A binder for this site had to solve two chemical problems at once. The surface mixed hydrophobic side chains, which favor burial, with charged ones, which give up their water only at a cost, and it ran from helices into a tail ending in two tryptophans. The target was a Bacteroidota protein containing an RNA polymerase alpha subunit C-terminal domain, and the binder was a nanobody.

The target sequence was: MIMNKQAQTHPIATLETTVEFREACRKHGFETFEELLEIQSEDLTGKYCFSMHNLMEFVEIARKLGLEDEIKEGDWW

The starting nanobody was: QVQLQESGGGLVQAGGSLRLSCAASGGTSSIGRMGWFRQAPGKEREFVAASNLLLERTYYADSVRGRFTISRDNAKNTVYLEMNSLKPEDTAVYYCAAQGFTAPASPNPEYWTFWGQGTQVTVSS

Predicted structure:
């Protein structure tokens, strides 16, 4: 993630989320949506223990914010 | 629990086209990716193409890029492999495969949990 002071960030507390999603983020100290975007999606579900529902919600939020293309996956090649 | 069923294999002339289908059934809610592998006689099973079902992203082995297209029906747990400009070296048993969201995003077959029985594709010269 590039932390550009002029780019808008999205505090998780300001987003429409389930309680489950907010708790998953709080558990690991995630405060902005952009922090999640910097993490490979397989690490969200692995290392950070996001449920499938948490991951689906993450993707839905990214779509609503127009940030879906910034979602990272591991290197396929 | 997850079951994968391939269809559409057969015999085709070089330069021809063939479309494979793979339908997933059973406990499919945890499937994050579906794709295709192939295995020619005496060779290792190799990655062909995959679709990330949540992100709508597609991936191809270099050997098929530009000739094969993976797609899916958004309303179904079904993926398709459209194979064009077929060559004799594409002859293989083609396997549908699936992996869960928590699996590594990798073309390595050991990370893919669910497999179909395979369908034979034979490309004659």
């Amino acid at each position: 993630m590039i932390m550009n002071k002029q780019a808008q960030t999205h505090p998780i507390a300001t987003l429409e989320t389930t309680v489950e999603f907010r708790e998953a983020c709080r558990k690991h100290g995630f405060e902005t949506f952009e922090e999640l975007l910097e993490i490979q999606s397989e690490d969200l579900t692995g290392k950070y223990c996001f449920s499938m529902h948490n991951l689906m919600e993450f993707v839905e939020i990214a779509r609503k914010l127009g940030l879906e293309d910034e979602i990272k996956e591991g290197d396929w090649w | 629990q997850v079951q994968l069923q391939e269809s559409g294999g057969g015999l085709v002339q070089a330069g021809g086209s063939l479309r494979l289908s793979c339908a997933a059934s059973g406990g499919t809610s945890s499937i994050g990716r579906m794709g295709w592998f192939r295995q020619a006689p005496g060779k290792e099973r190799e990655f062909v193409a995959a679709s990330n079902l949540l992100l709508e992203r597609t991936y191809y082995a270099d050997s098929v890029r530009g000739r094969f297209t993976i797609s899916r029906d958004n309303a179904k747990n079904t993926v398709y492999l459209e194979m064009n400009s077929l060559k004799p070296e594409d002859t293989a048993v083609y396997y549908c495969a699936a992996q869960g969201f928590t699996a590594p995003a990798s073309p390595n077959p050991e990370y893919w949990t669910f497999w179909g029985q395979g369908t034979q594709v034979t490309v004659s010269s």

All structures and binding outcomes here were predicted by computer, and none was measured. Residues are numbered sequentially along each chain, without an antibody numbering scheme.

In the starting model, the binder's CDR2 loop lay against the target's helical residues Leu55, Met56 and Val59 and joined CDR1 in polar bonds to the target's Glu73. CDR3 reached the target's Glu42, Thr45 and Met52 and shared the terminal Trp76 and Trp77 with the framework. Each variant was made from the best design so far, the incumbent, and compared with it.

## Variant 1: L54F and L55A

Both mutations fell in CDR2. The binder's Leu54 had rested on the target's Leu55, Met56 and Val59, with a backbone hydrogen bond to Arg63, while the binder's Leu55 had met the target's Val59, Ile71 and Glu73. The predicted interface after these mutations was far less stable, and no reliable binding geometry emerged. Phenylalanine may have crowded one site, or alanine may have left the other underfilled. The incumbent stayed.

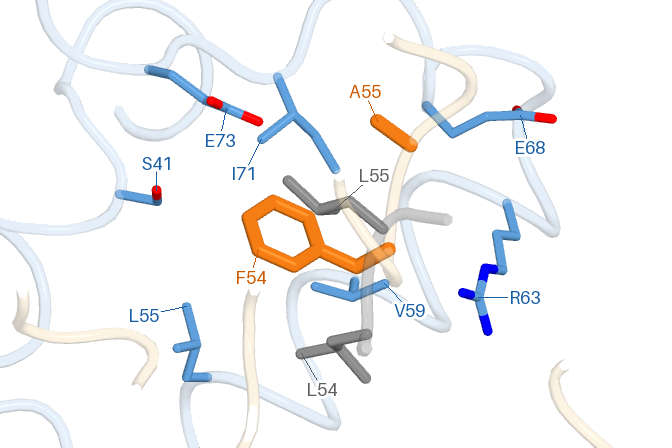
L54F and L55A are shown near the target's Leu55, Val59, Arg63 and Ile71, with old side chains gray, new ones orange and target residues blue. These views use one predicted model apiece and draw its polar contacts as dashes; a bond that most other predictions lack is treated as absent in the text.

## Variant 2: L55F and S106I

L55F enlarged the CDR2 leucine beside the target's Val59 and Ile71, and S106I replaced a CDR3 serine that only grazed the target's Trp76. With both, the binder was predicted to hold the target about as firmly, and neither was kept. Phe55 retained the leucine's partners and added the target's Glu68, while Ile106 settled against Trp76. The binder's Arg33, Phe47 and Ala50 lost touch with that tryptophan, however, so gains and losses may have cancelled.

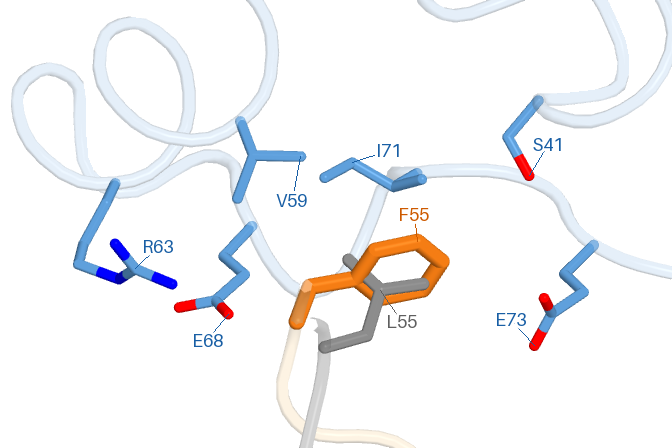
L55F is shown beside the target's Val59, Glu68, Ile71 and Glu73.

## Variant 3: N52F and L55K

In CDR2, Asn52 had hydrogen-bonded to the target's Glu73, and Leu55 had covered the target's Val59 and Ile71. These mutations presumably made the binder inferior to the incumbent in predicted binding, and both were dropped. The complex could not be modelled with confidence. Phenylalanine offers a carboxylate no hydrogen-bond donor, and lysine brings charge to a largely hydrophobic spot, so either could have been responsible.

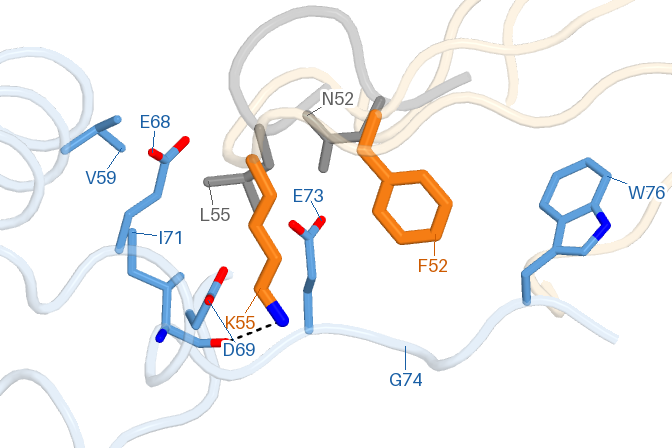
L55K and N52F are shown with the target's Val59, Ile71 and Glu73.

## Variant 4: L55I

This mutation substituted an isomer for the binder's leucine next to the target's Val59, Ile71 and Glu73. The variant was computed to bind much as before and was not adopted. Ile55 kept the hydrophobic partners but no longer reached Glu73. The binder's Arg57 lost its salt bridge to Glu73 and gained a hydrogen bond to the backbone of the target's Asp69. Position 55 seemed to tolerate different shapes of sizeable nonpolar side chain.

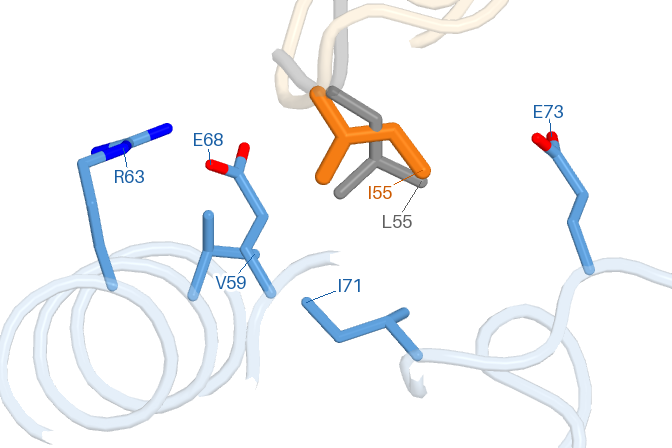
L55I is shown near the target's Val59, Ile71 and Glu73.

## Variant 5: S29G and R57Q

Ser29 in CDR1 had only brushed the target's Met52. Arg57 in CDR2 had hydrogen-bonded to the backbone of the target's Glu68 and Ile71 and formed a salt bridge with Glu73. With these mutations, binding was predicted to be poorer, and the incumbent remained. The model gave no dependable placement. Suspicion fell mainly on R57Q, since glutamine is shorter and uncharged, although its effect was not isolated.

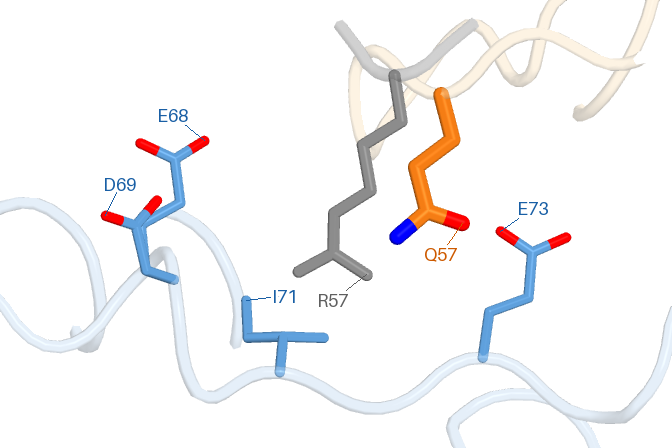
R57Q is shown with the target's Glu68, Asp69, Ile71 and Glu73.

## Variant 6: G32E

Gly32 in CDR1 had made no lasting contact with the target. The sequence containing G32E was predicted to bind more tightly and became the incumbent. The contacts did not explain this, since the new glutamate lay near the like charge of the target's Glu73, an arrangement that is normally unfavorable. Replacing glycine may have restrained the loop next to the binder's Arg33, but that was conjecture.

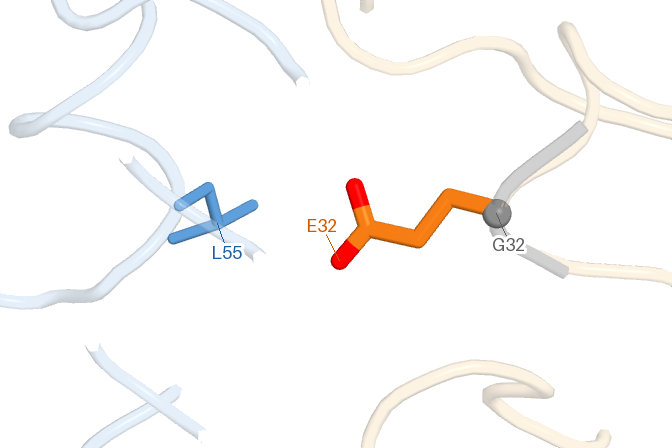
G32E is shown with the target's Leu55.

## Variant 7: A103G

Ala103 in CDR3 had no steady partner on the target. The modelled interface after A103G was about as stable as before, and the mutation was set aside. Glycine found no steady partner either, suggesting that the lost methyl group had contributed little in this design.

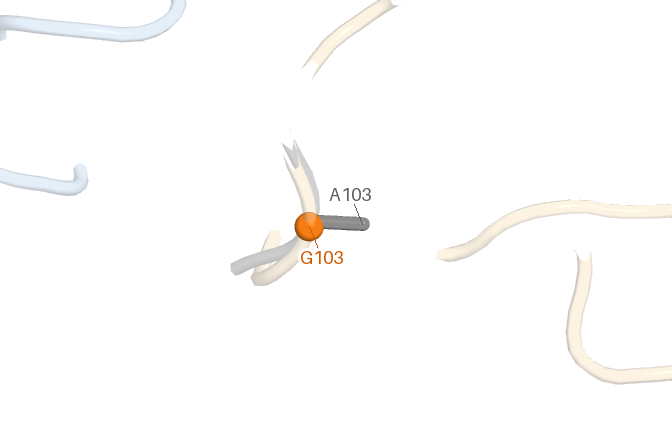
A103G is shown, with no target residue close enough to be drawn.

## Variant 8: L54G, Y59N and F101M

The binder's Leu54 had lain on the target's Leu55, Met56 and Val59. Its Tyr59 had hydrogen-bonded to the target's Glu73 and touched Trp76, and its Phe101 had covered the target's Met52 and Leu55, with a backbone hydrogen bond to Thr45. With these mutations, the binder was expected to hold the target far less firmly, and the incumbent stood. No trustworthy complex was obtained. Removing the leucine side chain and both rings probably sacrificed too much buried surface.

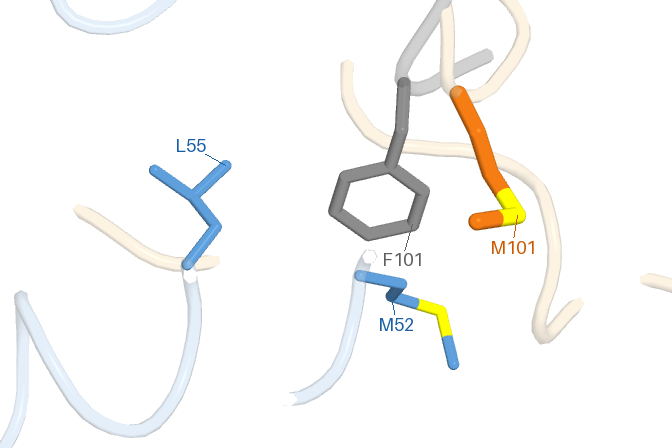
F101M is shown near the target's Met52 and Leu55, with the variant laid onto the earlier design's pose.

## Variant 9: Q99M and F101S

In CDR3, Gln99 had skimmed the target's Trp76, and Phe101 had rested on the target's Met52 and Leu55. This pair left the binder roughly on par with the incumbent in predicted binding and was not retained. Met99 made no steady contact. Ser101 gave up the ring's hydrophobic partners but lay against the target's Thr45 and preserved the backbone hydrogen bond to it. The ring thus appeared dispensable here, which pointed to positions 54 and 59 as the likelier causes of the previous loss.

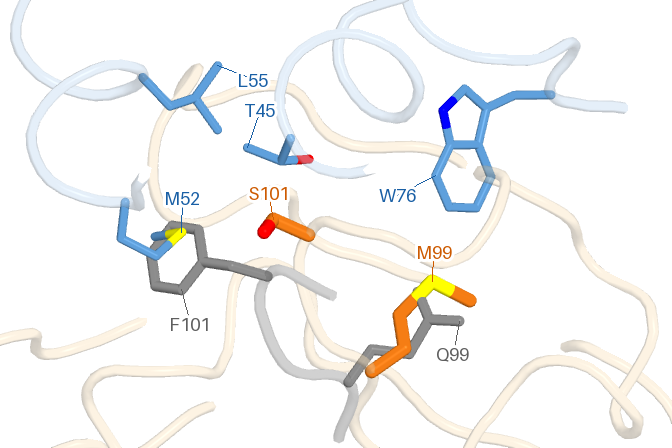
F101S and Q99M are shown with the target's Thr45, Met52, Leu55 and Trp76.

## Variant 10: S106P and P109S

Ser106 in CDR3 had been in marginal contact with the target's Trp76, while Pro109 had no regular partner. The variant was computed to bind better and became the incumbent, with G32E carried along. Pro106 now lay against Trp76, whereas Ser109 remained unengaged. Proline fits well on an aromatic face and restricts the backbone, which plausibly helped, though the credit belonged to the pair. The gain came despite the binder's Glu56 approaching the like-charged Glu68 of the target.

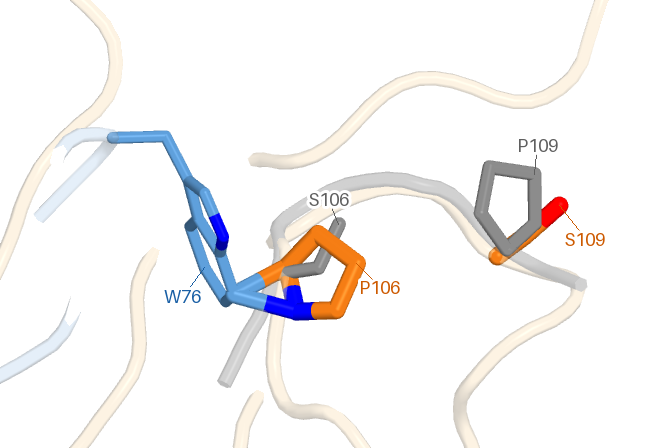
S106P and P109S are shown with the target's Trp76.

## Variant 11: L54G, Y59E and A105K

The binder's Leu54 had covered the helical patch around the target's Val59. Its Tyr59 had hydrogen-bonded to the target's Glu73 and now touched Trp77, to which Ala105 in CDR3 made a backbone hydrogen bond. With these mutations, predicted binding was far poorer, and none was kept. The binder's position became uncertain. Glycine probably uncovered the patch, glutamate could have repelled Glu73, and lysine may have crowded the tail.

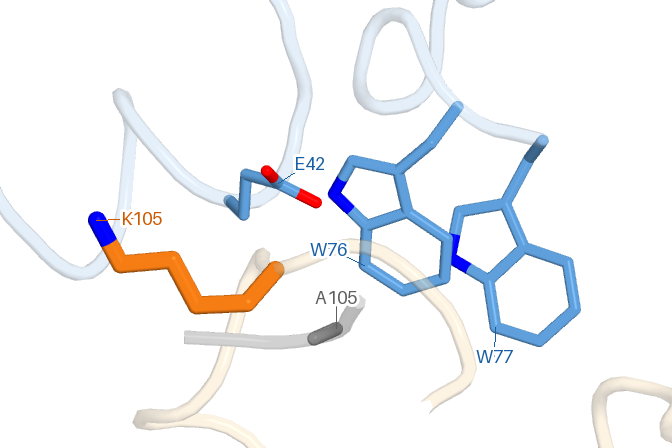
A105K is shown near the target's Glu42, Trp76 and Trp77, with the variant laid onto the earlier design's pose.

## Variant 12: L55N and A105S

The binder's Leu55 had adjoined the target's Val59, Ile71 and Glu73, and Ala105 had bonded through its backbone to the target's Trp77. The sequence containing both mutations was predicted to bind far more loosely and was discarded. It yielded no credible bound structure. Serine can still make a backbone bond, so the polar asparagine was the likelier cause, consistent with only leucine, isoleucine and phenylalanine having been tolerated at position 55.

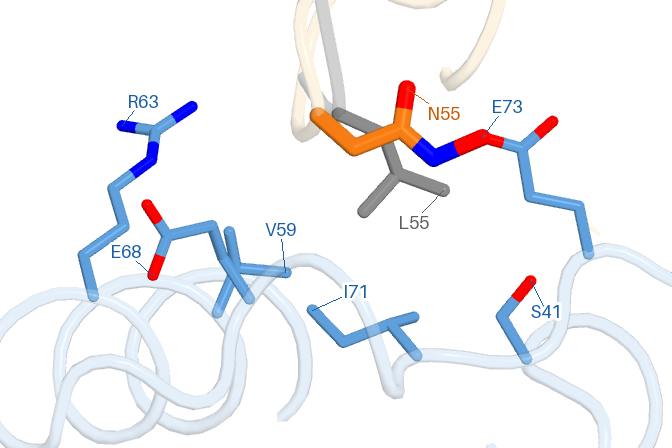
L55N is shown near the target's Val59, Glu68, Ile71 and Glu73.

## Variant 13: R57T and P106Y

The binder's Arg57 had linked the target's Glu73 with the backbone of Glu68 and Ile71, and its Pro106 had rested on the target's Trp76. The interface after these mutations was predicted to be much less stable, so the incumbent remained. The model did not settle on an arrangement. Threonine lacks arginine's reach and charge, and tyrosine may have been too bulky beside the tryptophan.

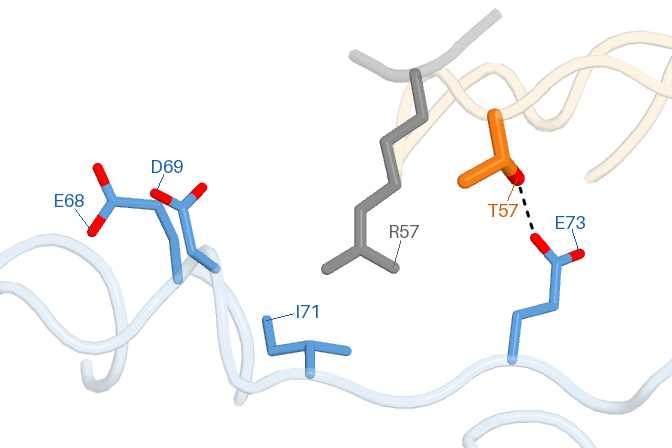
R57T is shown with the target's Glu68, Asp69, Ile71 and Glu73.

## Variant 14: R57D and Y59H

Both CDR2 residues had engaged the target's Glu73, Arg57 through a salt bridge and Tyr59 through a hydrogen bond, and the tyrosine had also touched the target's Trp77. With these mutations, the binder was predicted to hold the target far less firmly, and both were dropped. No reliable docking resulted. Aspartate would have faced an acidic stretch with a negative charge, and histidine may have been too short to replace tyrosine.

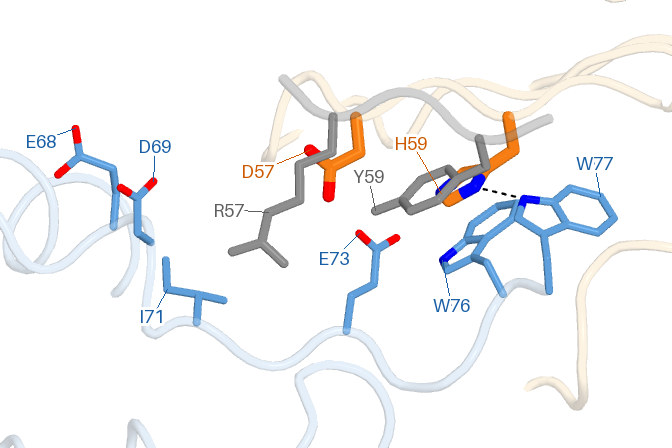
R57D and Y59H are shown with the target's Glu68, Glu73, Trp76 and Trp77.

## Variant 15: R33N, N52S and P106K

Arg33 in CDR1 had formed a salt bridge with the target's Glu73 and leaned on Trp77. The binder's Asn52 had hydrogen-bonded to the same glutamate, and its Pro106 had met the target's Trp76. These mutations made the binder far inferior in predicted binding, and the incumbent stayed. The complex was too uncertain to inspect. Shortening the donors around Glu73 probably left it poorly compensated, although losing the proline may also have mattered.

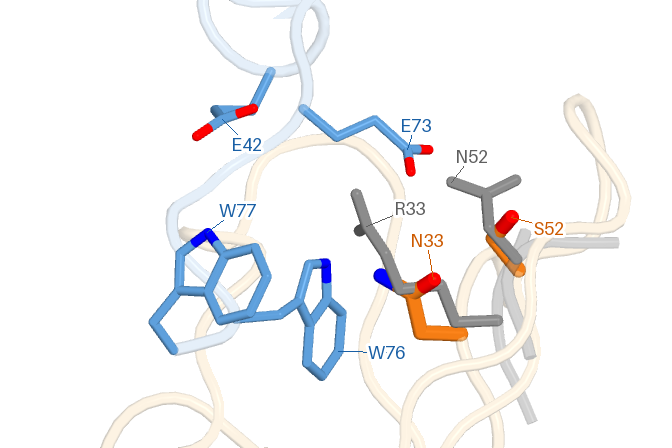
R33N and N52S are shown with the target's Glu42, Glu73, Trp76 and Trp77.

## Variant 16: S29D

Ser29 in CDR1 had made only glancing contact with the target's Met52. The S29D variant was computed to bind about as well as the incumbent and did not replace it. Asp29 touched Met52 just as lightly, and at the rim of the interface its charge could presumably stay hydrated.

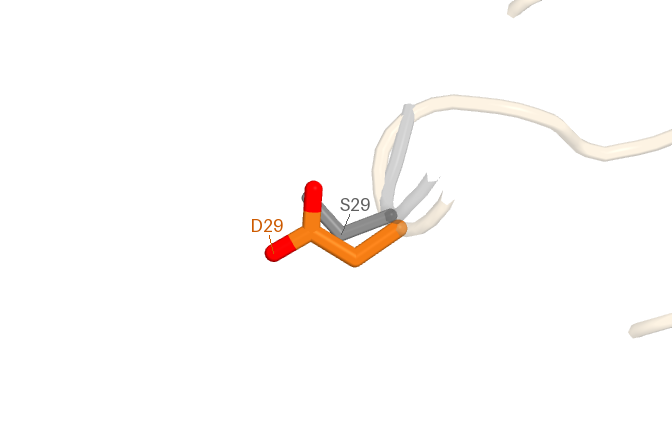
S29D is shown, with no target residue near enough to be drawn.

## Variant 17: R57G, Y59F and F101L

The binder's Arg57 and Tyr59 had both bonded to the target's Glu73, and its Phe101 had lain over the target's Met52 and Leu55. With these mutations, binding was expected to be far poorer, and all were rejected. No convincing geometry was found. Since even serine had been tolerated at position 101, the likelier cause was the removal of the arginine side chain and the tyrosine hydroxyl.

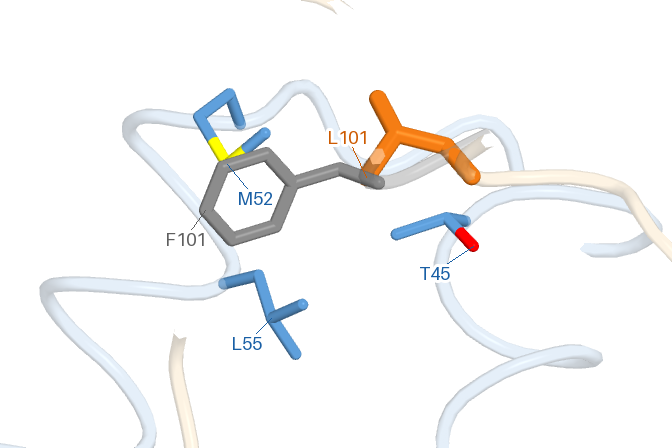
F101L is shown near the target's Thr45, Met52 and Leu55.

## Variant 18: S29D, A103G and N108D

Ser29 in CDR1 had grazed the target's Met52, while Ala103 and Asn108 in CDR3 had no steady contacts. The sequence containing all three mutations was predicted to bind more tightly and became the incumbent. Asp29 still grazed Met52, Gly103 came lightly against the target's Glu42, Thr45 and Gly46, and Asp108 had no regular partner. These faint contacts hardly explained the gain. S29D and A103G had each been neutral alone, the latter in an earlier design, so N108D or the combination may have favored the bound loop shape.

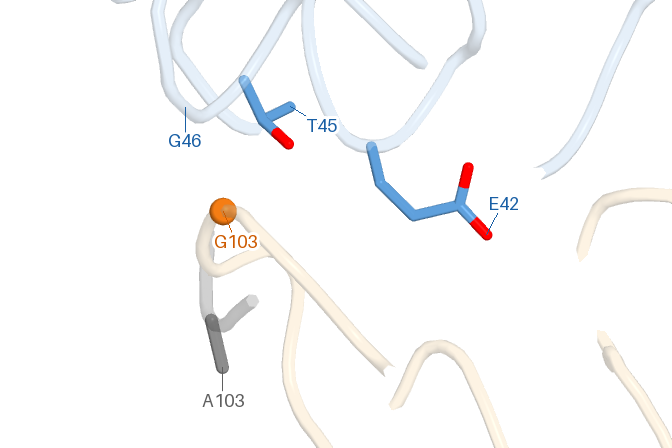
A103G is shown near the target's Glu42, Thr45 and Gly46, with the old binder laid onto the new pose.

## Variant 19: E32G, P106S and S109P

These mutations restored three starting residues. The binder's Glu32 had lightly touched the target's Leu55, Pro106 had rested on the target's Trp76, and Ser109 had been unengaged. The predicted interface was far less stable, and the incumbent stood. Ser106 only skimmed Trp76, and Gly32 and Pro109 made no steady contact. The binder's Ala105 lost its hydrogen bond to the target's Trp77 while meeting Glu42, and its Phe101 left the target's Leu55 and touched Thr45. Together, the replaced residues had apparently helped to seat CDR3.

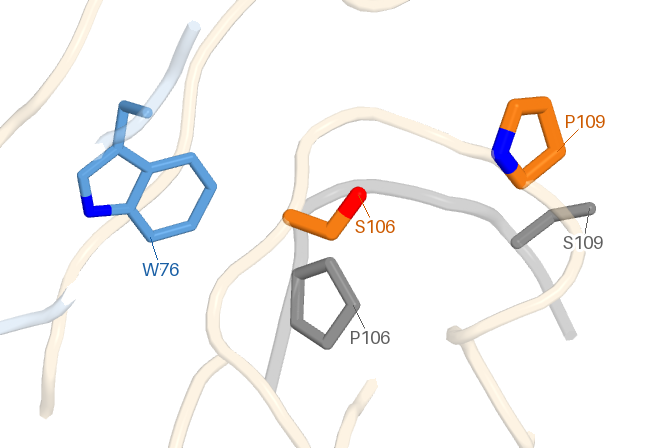
P106S and S109P are shown with the target's Trp76.

## What the target asked of a binder

The best design was variant 18, which carried S29D, G32E, A103G, S106P, N108D and P109S. Its interface was modelled with confidence, and its predicted binding was far better than that of the start.

The final sequence was: QVQLQESGGGLVQAGGSLRLSCAASGGTDSIERMGWFRQAPGKEREFVAASNLLLERTYYADSVRGRFTISRDNAKNTVYLEMNSLKPEDTAVYYCAAQGFTGPAPPDSEYWTFWGQGTQVTVSS

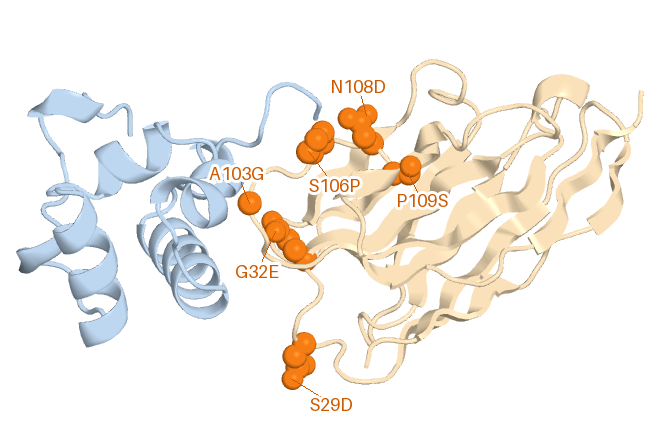
The whole final complex is shown with the target pale blue, the binder pale orange and the side chains that differ from the start as orange spheres.

The predictions favored surrounding the target's Glu73 with cations and hydrogen-bond donors, namely the binder's Arg33, Asn52, Arg57 and Tyr59. Arg33 also paired with the target's Glu42, and Arg57 reached the backbone of the target's Glu68 and Ile71. On the hydrophobic patch around the target's Val59, they favored leucine at binder position 54 and leucine, isoleucine or phenylalanine at 55. The target's terminal tryptophans were best served by nonpolar rings and small side chains, with the binder's Pro106 and Pro107 on Trp76, its Phe47, Ala50, Tyr59, Pro107 and Trp112 on Trp77, and the backbone of Ala105 bonded to Trp77.

Binder position 101 was more forgiving, and the rim accepted acidic residues at 29, 32 and 108. The predictions argued against shortening, neutralizing or reversing the partners of Glu73, removing the side chain at 54, or making 55 small or polar, although these lessons came from combined mutations. The predicted gains all arose at the edges of the interface, with its core left intact.